Biochemist: Which surface does the binder cover? The target is dihydroneopterin aldolase from Alphaproteobacteria: MNQQTPDSRPDFSSSTRGLRHVFVNRLAVEASIGIHPHEREIKQTIWLTIDAGVLEDSATPEAIGDVVCYENMSKIAVAMASDGHIDLVETLAERIADRLMQDPRLIQIRVQIEKPQAIEQAASVGIAISRLRG

The starting design is a 71-residue minibinder: MALTKEEKEQVTKIAIEVGKEVLKENPQNKAYKAVHAFMYKLTRLLENPEATAGQVKEEFLKFLKKIAALQ

Predicted structure:
């Protein structure tokens, strides 16, 4: 199906822009997050999903340090999600996006944070933000 | 009889400790959801200036019954 429907998210890979899609789906972290008193006392699971559009290196990527990798993104996200108490999931998502975008090879990013334990009837609830290098 | 501010604070502290004990014995995902739901309902109940000890007791009993059903 080649029909274009103008609807959803930016494409994270693009041969026209030389972008590779690197991602982490539902990375589980035990976080202290939320504005209610019990949320400071009882950690909850959050799921971090990161989609990154990364410049394809014109040189052959022979070393791990030469490419953006999902392991590095995961380590950074876990460290930030585990660093103290966070009042709002939006704040955490923004911080993760800002931190990862410090690497100039990362051209666009989507960070989604889900709370699978917050609403009894829902599998999860959450937010997503997107950033595009200008 | 409406709960005082101090009584509401004590109820919240007790509820958190009960939730912690439940999760210590029952670390499954459904128990976490039940604890979270209970704390949310209790927080909203206690925001009502007319909240009573009877209403609080009722919420605790509903919660404990739900936890028992997870066994």
């Amino acid at each position: 199906m080649n029909q274009q429907t103008p609807d959803s998210r930016p494409d994270f890979s693009s041969s026209t822009r030389g972008l590779r899609h690197v991602f982490v789906n539902r990375l589980a972290v035990e976080a202290s997050i939320g504005i209610h008193p019990h949320e400071r006392e009882i950690k909850q699971t959050i799921w971090l999903t990161i989609d990154a559009g990364v410049l394809e290196d014109s040189a052959t990527p022979e070393a791990i340090g030469d490419v953006v990798c999902y392991e590095n993104m995961s380590k950074i996200a876990v460290a930030m999600a585990s660093d103290g108490h966070i009042d709002l999931v939006e704040t955490l998502a923004e911080r993760i996006a800002d931190r990862l975008m410090q690497d100039p090879r990362l051209i666009q990013i989507r960070v989604q944070i889900e709370k699978p334990q917050a609403i009894e009837q829902a599998a999860s609830v959450g937010i997503a933000i997107s950033r595009l290098r200008g | 009889m409406a709960l005082t501010k101090e009584e509401k604070e004590q109820v919240t502290k007790i509820a958190i400790e009960v939730g912690k004990e439940v999760l210590k014995e029952n670390p499954q995902n459904k128990a976490y959801k039940a604890v979270h739901a209970f704390m949310y309902k209790l927080t909203r109940l206690l925001e009502n200036p007319e909240a009573t000890a009877g209403q609080v007791k009722e919420e605790f009993l509903k919660f404990l019954k739900k936890i028992a059903a997870l066994q």

Structural biologist: It covers the target's short helix around H38 and E41, the loop residues H36 and I42 on either side, and a second loop from Q117 to A122. Every structure and binding outcome here is computed, not measured.

Biochemist: Take I16V with M39Y. Binder I16, in helix 1, rests on target H38 and E41; M39, in helix 2, also touches H38. Is the predicted effect on affinity positive, negative or null?

Structural biologist: Strongly negative. The variant has no reliable pose. Shrinking one neighbor of H38 while enlarging another may spoil the fit, but I can't blame either edit alone.

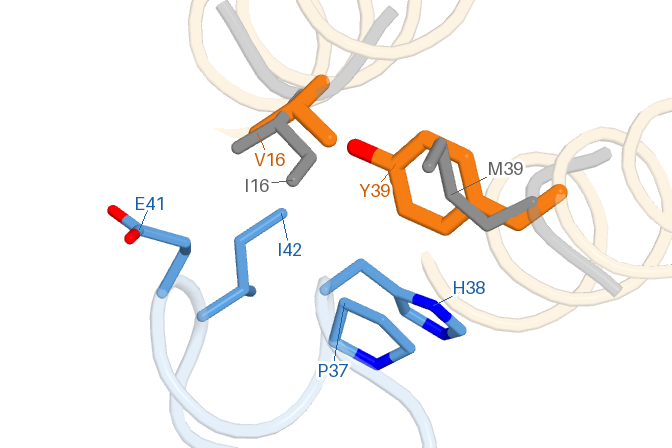
I16V and M39Y near target P37, H38, E41 and I42, with old side chains gray, new ones orange and target residues blue. Here and below, any dashes link polar atoms that lie close in one sampled model; the description keeps to bonds found in a majority of the models.

Biochemist: Y40P replaces a helix 2 tyrosine lying against target H36. Is predicted binding up, down or flat?

Structural biologist: Flat. Proline touches target H38 instead, perhaps offsetting the loss, although it usually strains helices. The starting design remains the current lead.

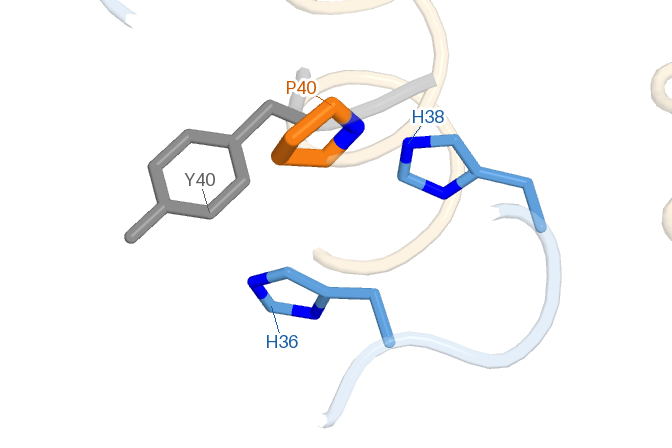
Y40P with target H36 and H38.

Biochemist: How does predicted affinity change with I16L, at the position touching target H38 and E41?

Structural biologist: It holds steady. Leucine keeps both contacts, plausibly because it matches isoleucine's size and greasiness. I16 stays.

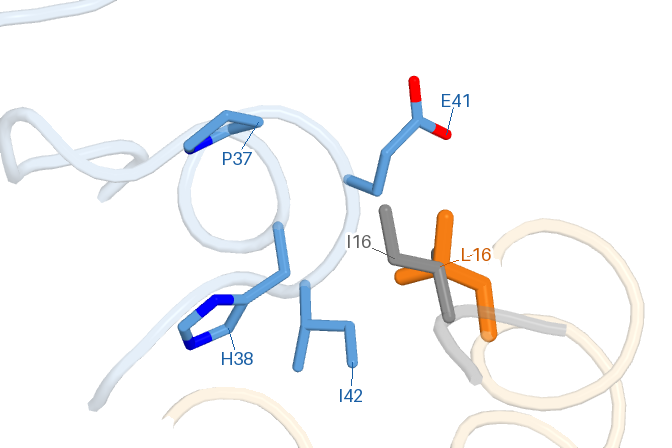
I16L with target P37, H38, E41 and I42.

Biochemist: Binder N29, in helix 2, hydrogen-bonds to target Q117. Is modelled binding tighter or looser after N29H?

Structural biologist: Neither, really. Histidine keeps the bond and leans on target P116 and Q117, but that extra contact seems worth little, and the edit isn't kept.

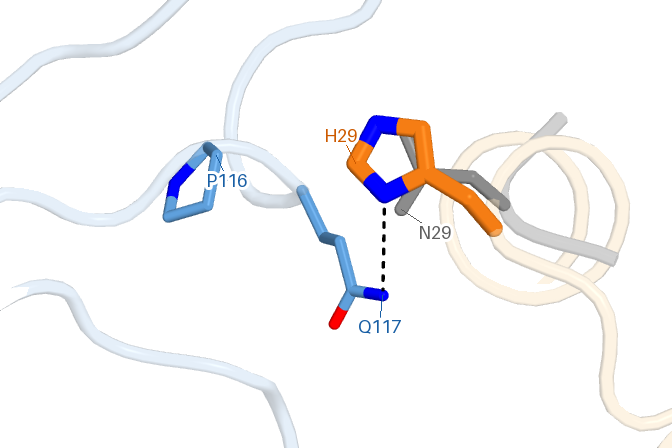
N29H with target P116 and Q117.

Biochemist: Now T12F with T43D. Binder T12, in helix 1, has no consistent partner, and T43, in helix 2, grazes target H36. What is the predicted effect?

Structural biologist: Positive, and this variant becomes the current lead. F12 covers target P37 and H38, while D43 touches P37 and hydrogen-bonds to H38. Binder I16 and H36 also gain contact with target I42. An aromatic face and a carboxylate both suit a histidine, so either edit could contribute.

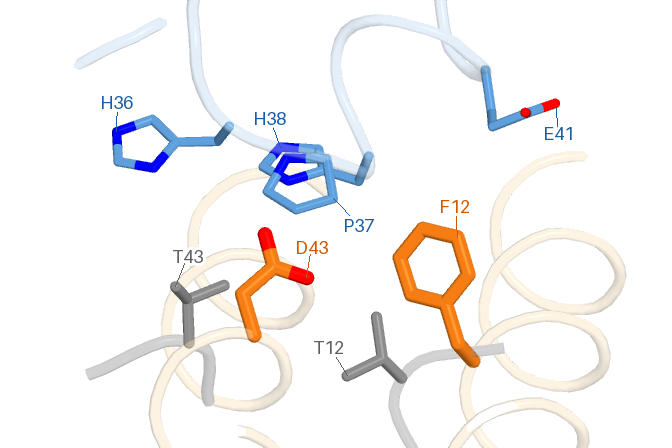
T43D and T12F with target H36, P37, H38 and E41.

Biochemist: Binder Y32, in helix 2, lies against target Q117. Up, down or flat for predicted binding after Y32L?

Structural biologist: Flat. Leucine still touches Q117, so the ring appears dispensable. Binder K20 and Y40 pick up target I42 and A118 respectively, while A37 loses E120. The current lead stands.

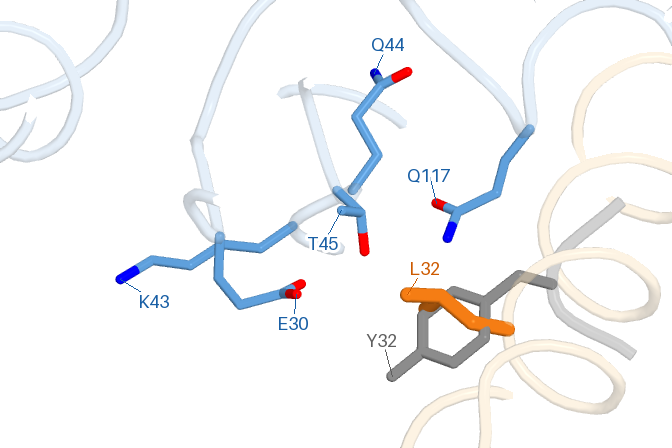
Y32L with target E30, K43, Q44, T45 and Q117.

Biochemist: And with Y32S replacing that same ring against Q117, what happens to predicted affinity?

Structural biologist: It holds steady again, so Y32 stays. Serine touches and hydrogen-bonds to Q117, and binder D43 gains a bond to the target's H38 backbone. Apparently Q117 accepts quite different neighbors without rewarding these.

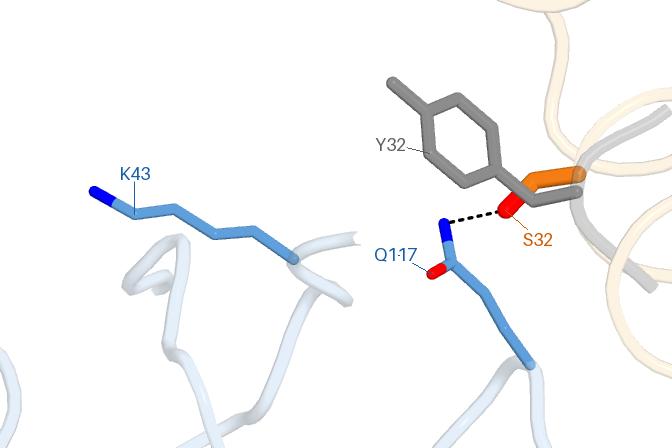
Y32S with target K43 and Q117.

Biochemist: D43Y replaces the aspartate that touches target P37 and bonds to H38. Tighter or looser in the model?

Structural biologist: Looser. Tyrosine rests on target H36 and P37 but loses the H38 bond, and binder I16 loses target I42. Bulk seems a poor substitute for that polar contact, so D43 stays.

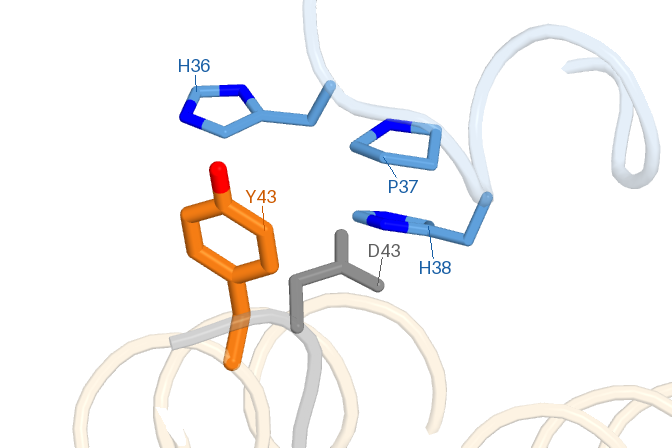
D43Y with target H36, P37 and H38.

Biochemist: Binder K20, in helix 1, only brushes target E41 and I42 in the current lead. Is K20W predicted to be positive, negative or null?

Structural biologist: Negative, so it's dropped. Tryptophan does settle against I42, but it removes a positive charge near acidic E41, which may matter more.

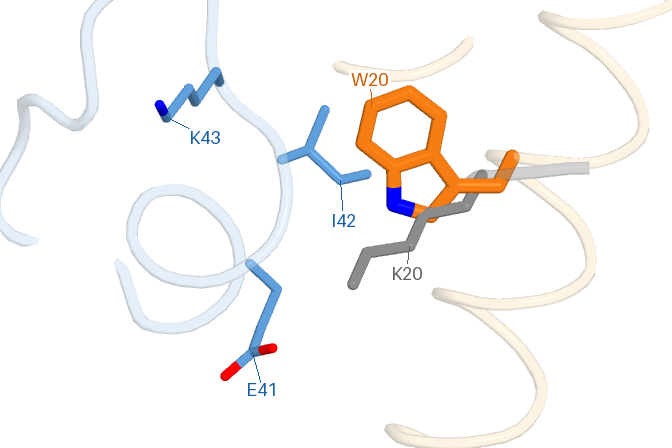
K20W with target E41, I42 and K43.

Biochemist: Next, F12Y with K33E. F12 covers target P37 and H38. K33, in helix 2, lies along target Q117 and E120 and bonds to the A122 backbone. Which way does predicted binding go?

Structural biologist: Down, and neither edit is kept. Y12 retains its contacts and adds a bond to the H38 backbone, but E33 only skims Q117, and binder N29 and Y32 lose Q117 too. I suspect the charge reversal near target E120, though the edits aren't separated.

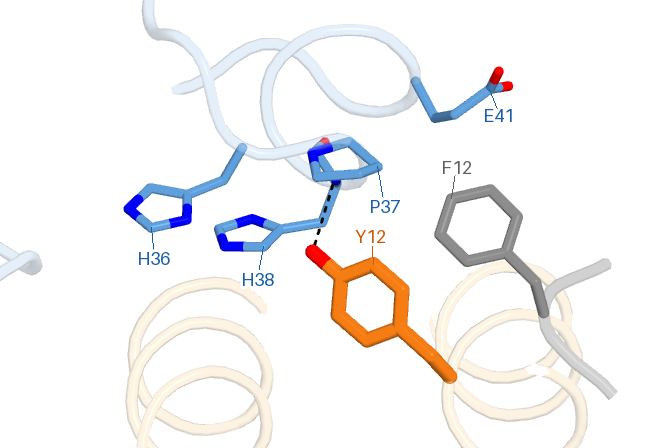
F12Y with target H36, P37, H38 and E41.

Biochemist: I16 now touches target H38, E41 and I42. Describe the change in predicted affinity with I16H.

Structural biologist: It falls sharply, and no dependable pose emerges. Since leucine was tolerated, I infer that this spot prefers an aliphatic chain to a polar ring. I16 stays.

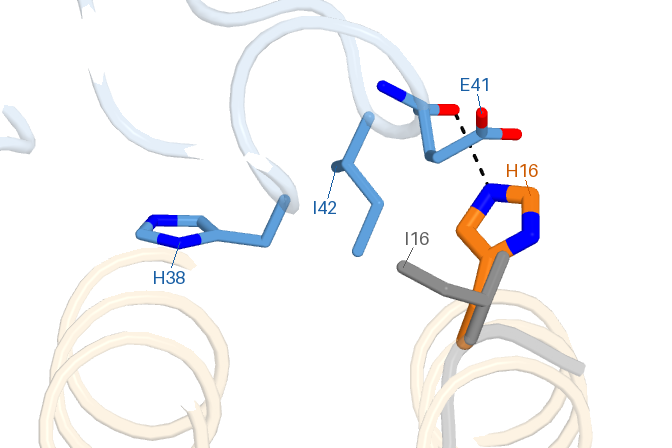
I16H with target H38, E41 and I42.

Biochemist: Y32E puts an acid where the tyrosine meets target Q117. Is modelled binding tighter or looser?

Structural biologist: Much tighter, making this the current lead. E32 still touches Q117 and hydrogen-bonds to both the side chain and backbone of target T45, in a strand. Binder K20 and K33 gain bonds to the backbones of target E41 and P116 respectively, though N29 loses its Q117 bond. Glutamate probably combines the necessary reach and acceptor atoms, as tyrosine, leucine and serine all missed T45.

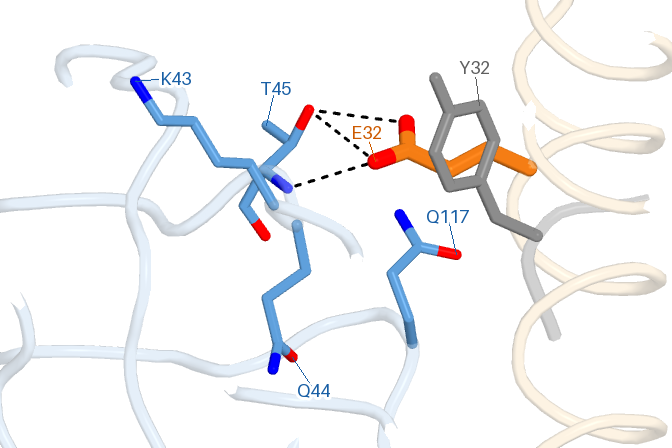
Y32E with target K43, Q44, T45 and Q117.

Biochemist: D43T restores the original threonine. D43 currently touches target P37 and H38, bonding to H38's side chain and backbone. What is the predicted effect?

Structural biologist: Strongly negative. Threonine scarcely reaches H38, and binder F12 and K20 lose their contacts with target E41. This isolates the aspartate's value in the current lead, which keeps it: the carboxylate probably anchors the target's short helix.

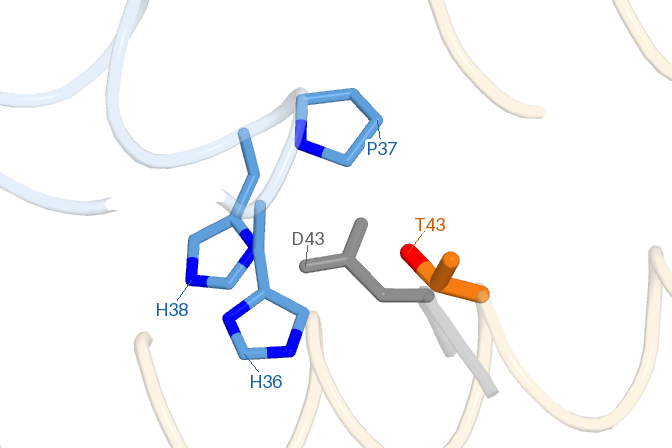
D43T with target H36, P37 and H38.

Biochemist: N29 now makes only glancing contact with target Q117. Is predicted binding up, down or flat after N29Q?

Structural biologist: Up, and the variant becomes the current lead. Q29 merely grazes target W47 and P116, so the contacts don't explain the gain.

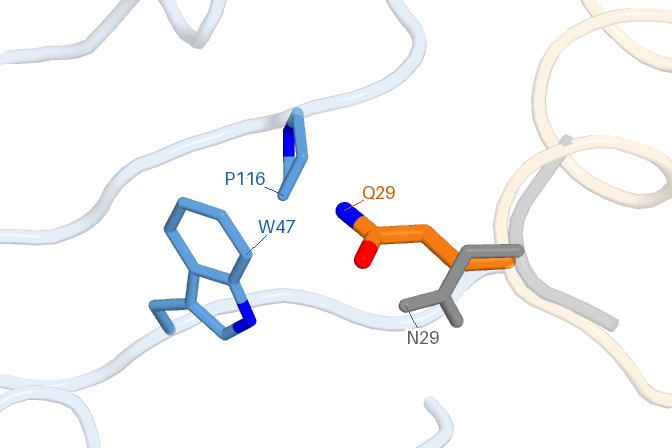
N29Q with target W47 and P116.

Biochemist: Consider K20R with M39G. K20 bonds to the target's E41 backbone and touches I42, while M39 lies on H38 and I42. How does predicted affinity respond?

Structural biologist: It holds steady, and the current lead stands. R20 keeps the backbone bond and adds a salt bridge to E41, while G39 hardly touches H38. A gain may cancel a loss, or both edits may matter little.

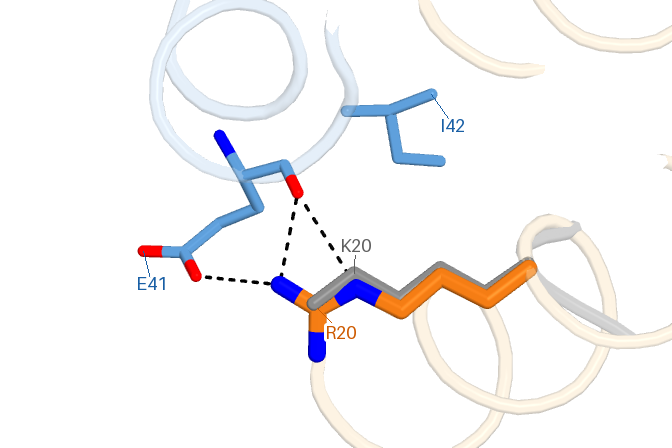
K20R with target E41 and I42.

Biochemist: What about Y40E with D43E? Y40 now touches target H36, H38, E39 and A118 and bonds to E39, while D43 touches P37 and has its bonds to H38. Tighter or looser, as modelled?

Structural biologist: Much looser, so both are dropped. E43 preserves the aspartate's contacts, but E40 keeps only target H36 and brings its negative charge near target E39. Binder K20 and K33 each lose a backbone bond too. Repulsion and lost ring contacts are plausible causes, though the longer acid at 43 could contribute.

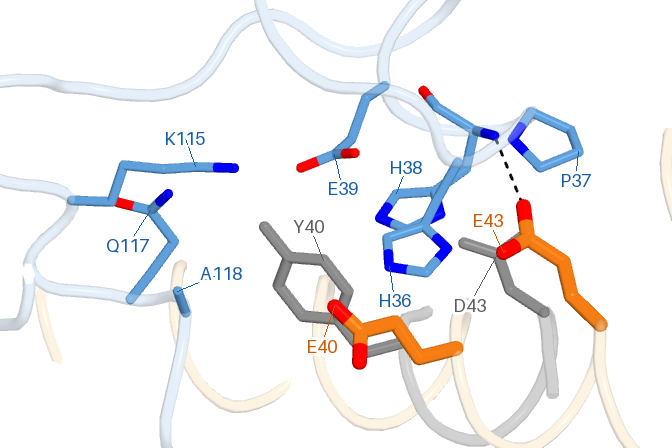
Y40E and D43E with target H36, P37, H38, E39, K115, Q117 and A118.

Biochemist: Binder H36, in helix 2, touches target I42, Q44 and Q117 and bonds to H38 and the K43 backbone. Is the predicted effect of H36R positive, negative or null?

Structural biologist: Strongly negative, so the histidine stays. Arginine keeps those contacts and adds a bond to the I42 backbone. However, binder E32 loses the target's T45 backbone, and K33 loses the P116 and E120 backbones. The longer side chain may push its neighbors out of position.

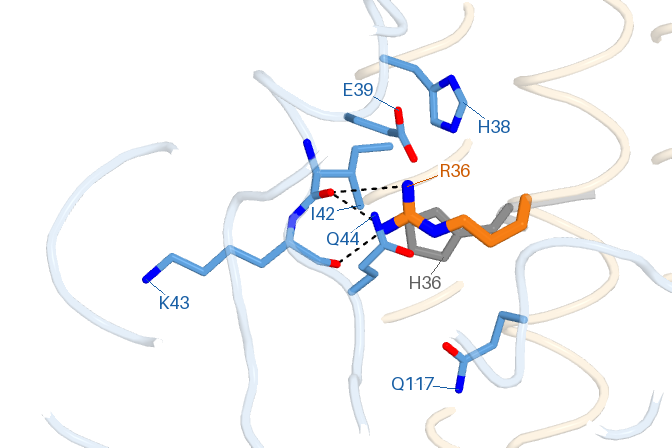
H36R with target H38, E39, I42, K43, Q44 and Q117.

Biochemist: Which design is best overall?

Structural biologist: The one carrying T12F, N29Q, Y32E and T43D, with a confidently modelled interface and far better predicted binding than the start: MALTKEEKEQVFKIAIEVGKEVLKENPQQKAEKAVHAFMYKLDRLLENPEATAGQVKEEFLKFLKKIAALQ

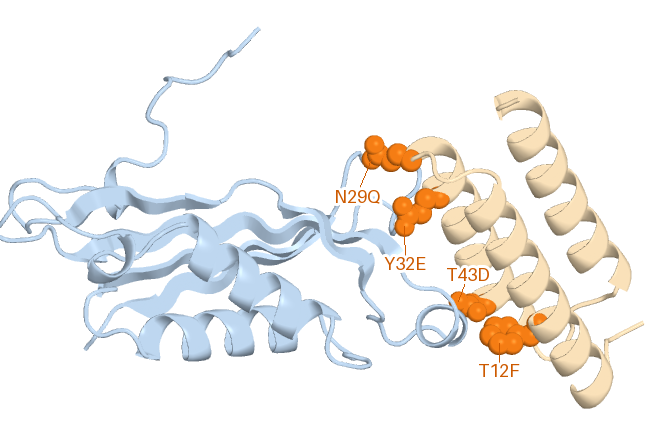
The final complex, with the target pale blue, the binder pale orange and side chains that differ from the start as orange spheres.

Biochemist: So what does this target want from a binder?

Structural biologist: Around target P37 to I42, the predictions favor aspartate at binder position 43 to bond with H38, isoleucine or leucine at 16, and a positive side chain at 20. Phenylalanine at 12 fits there too, though its own contribution isn't isolated. Toward the strand and second loop, they favor glutamate at 32 to reach target T45, histidine at 36, glutamine at 29, and probably lysine at 33 to bond with the loop backbone.

They disfavor histidine at 16, tryptophan at 20, arginine at 36, and threonine or tyrosine at 43. More tentatively, avoid acids at 33 and 40, which face target E120 and E39. An added contact appears to help little if it costs the hydrogen bonds around it.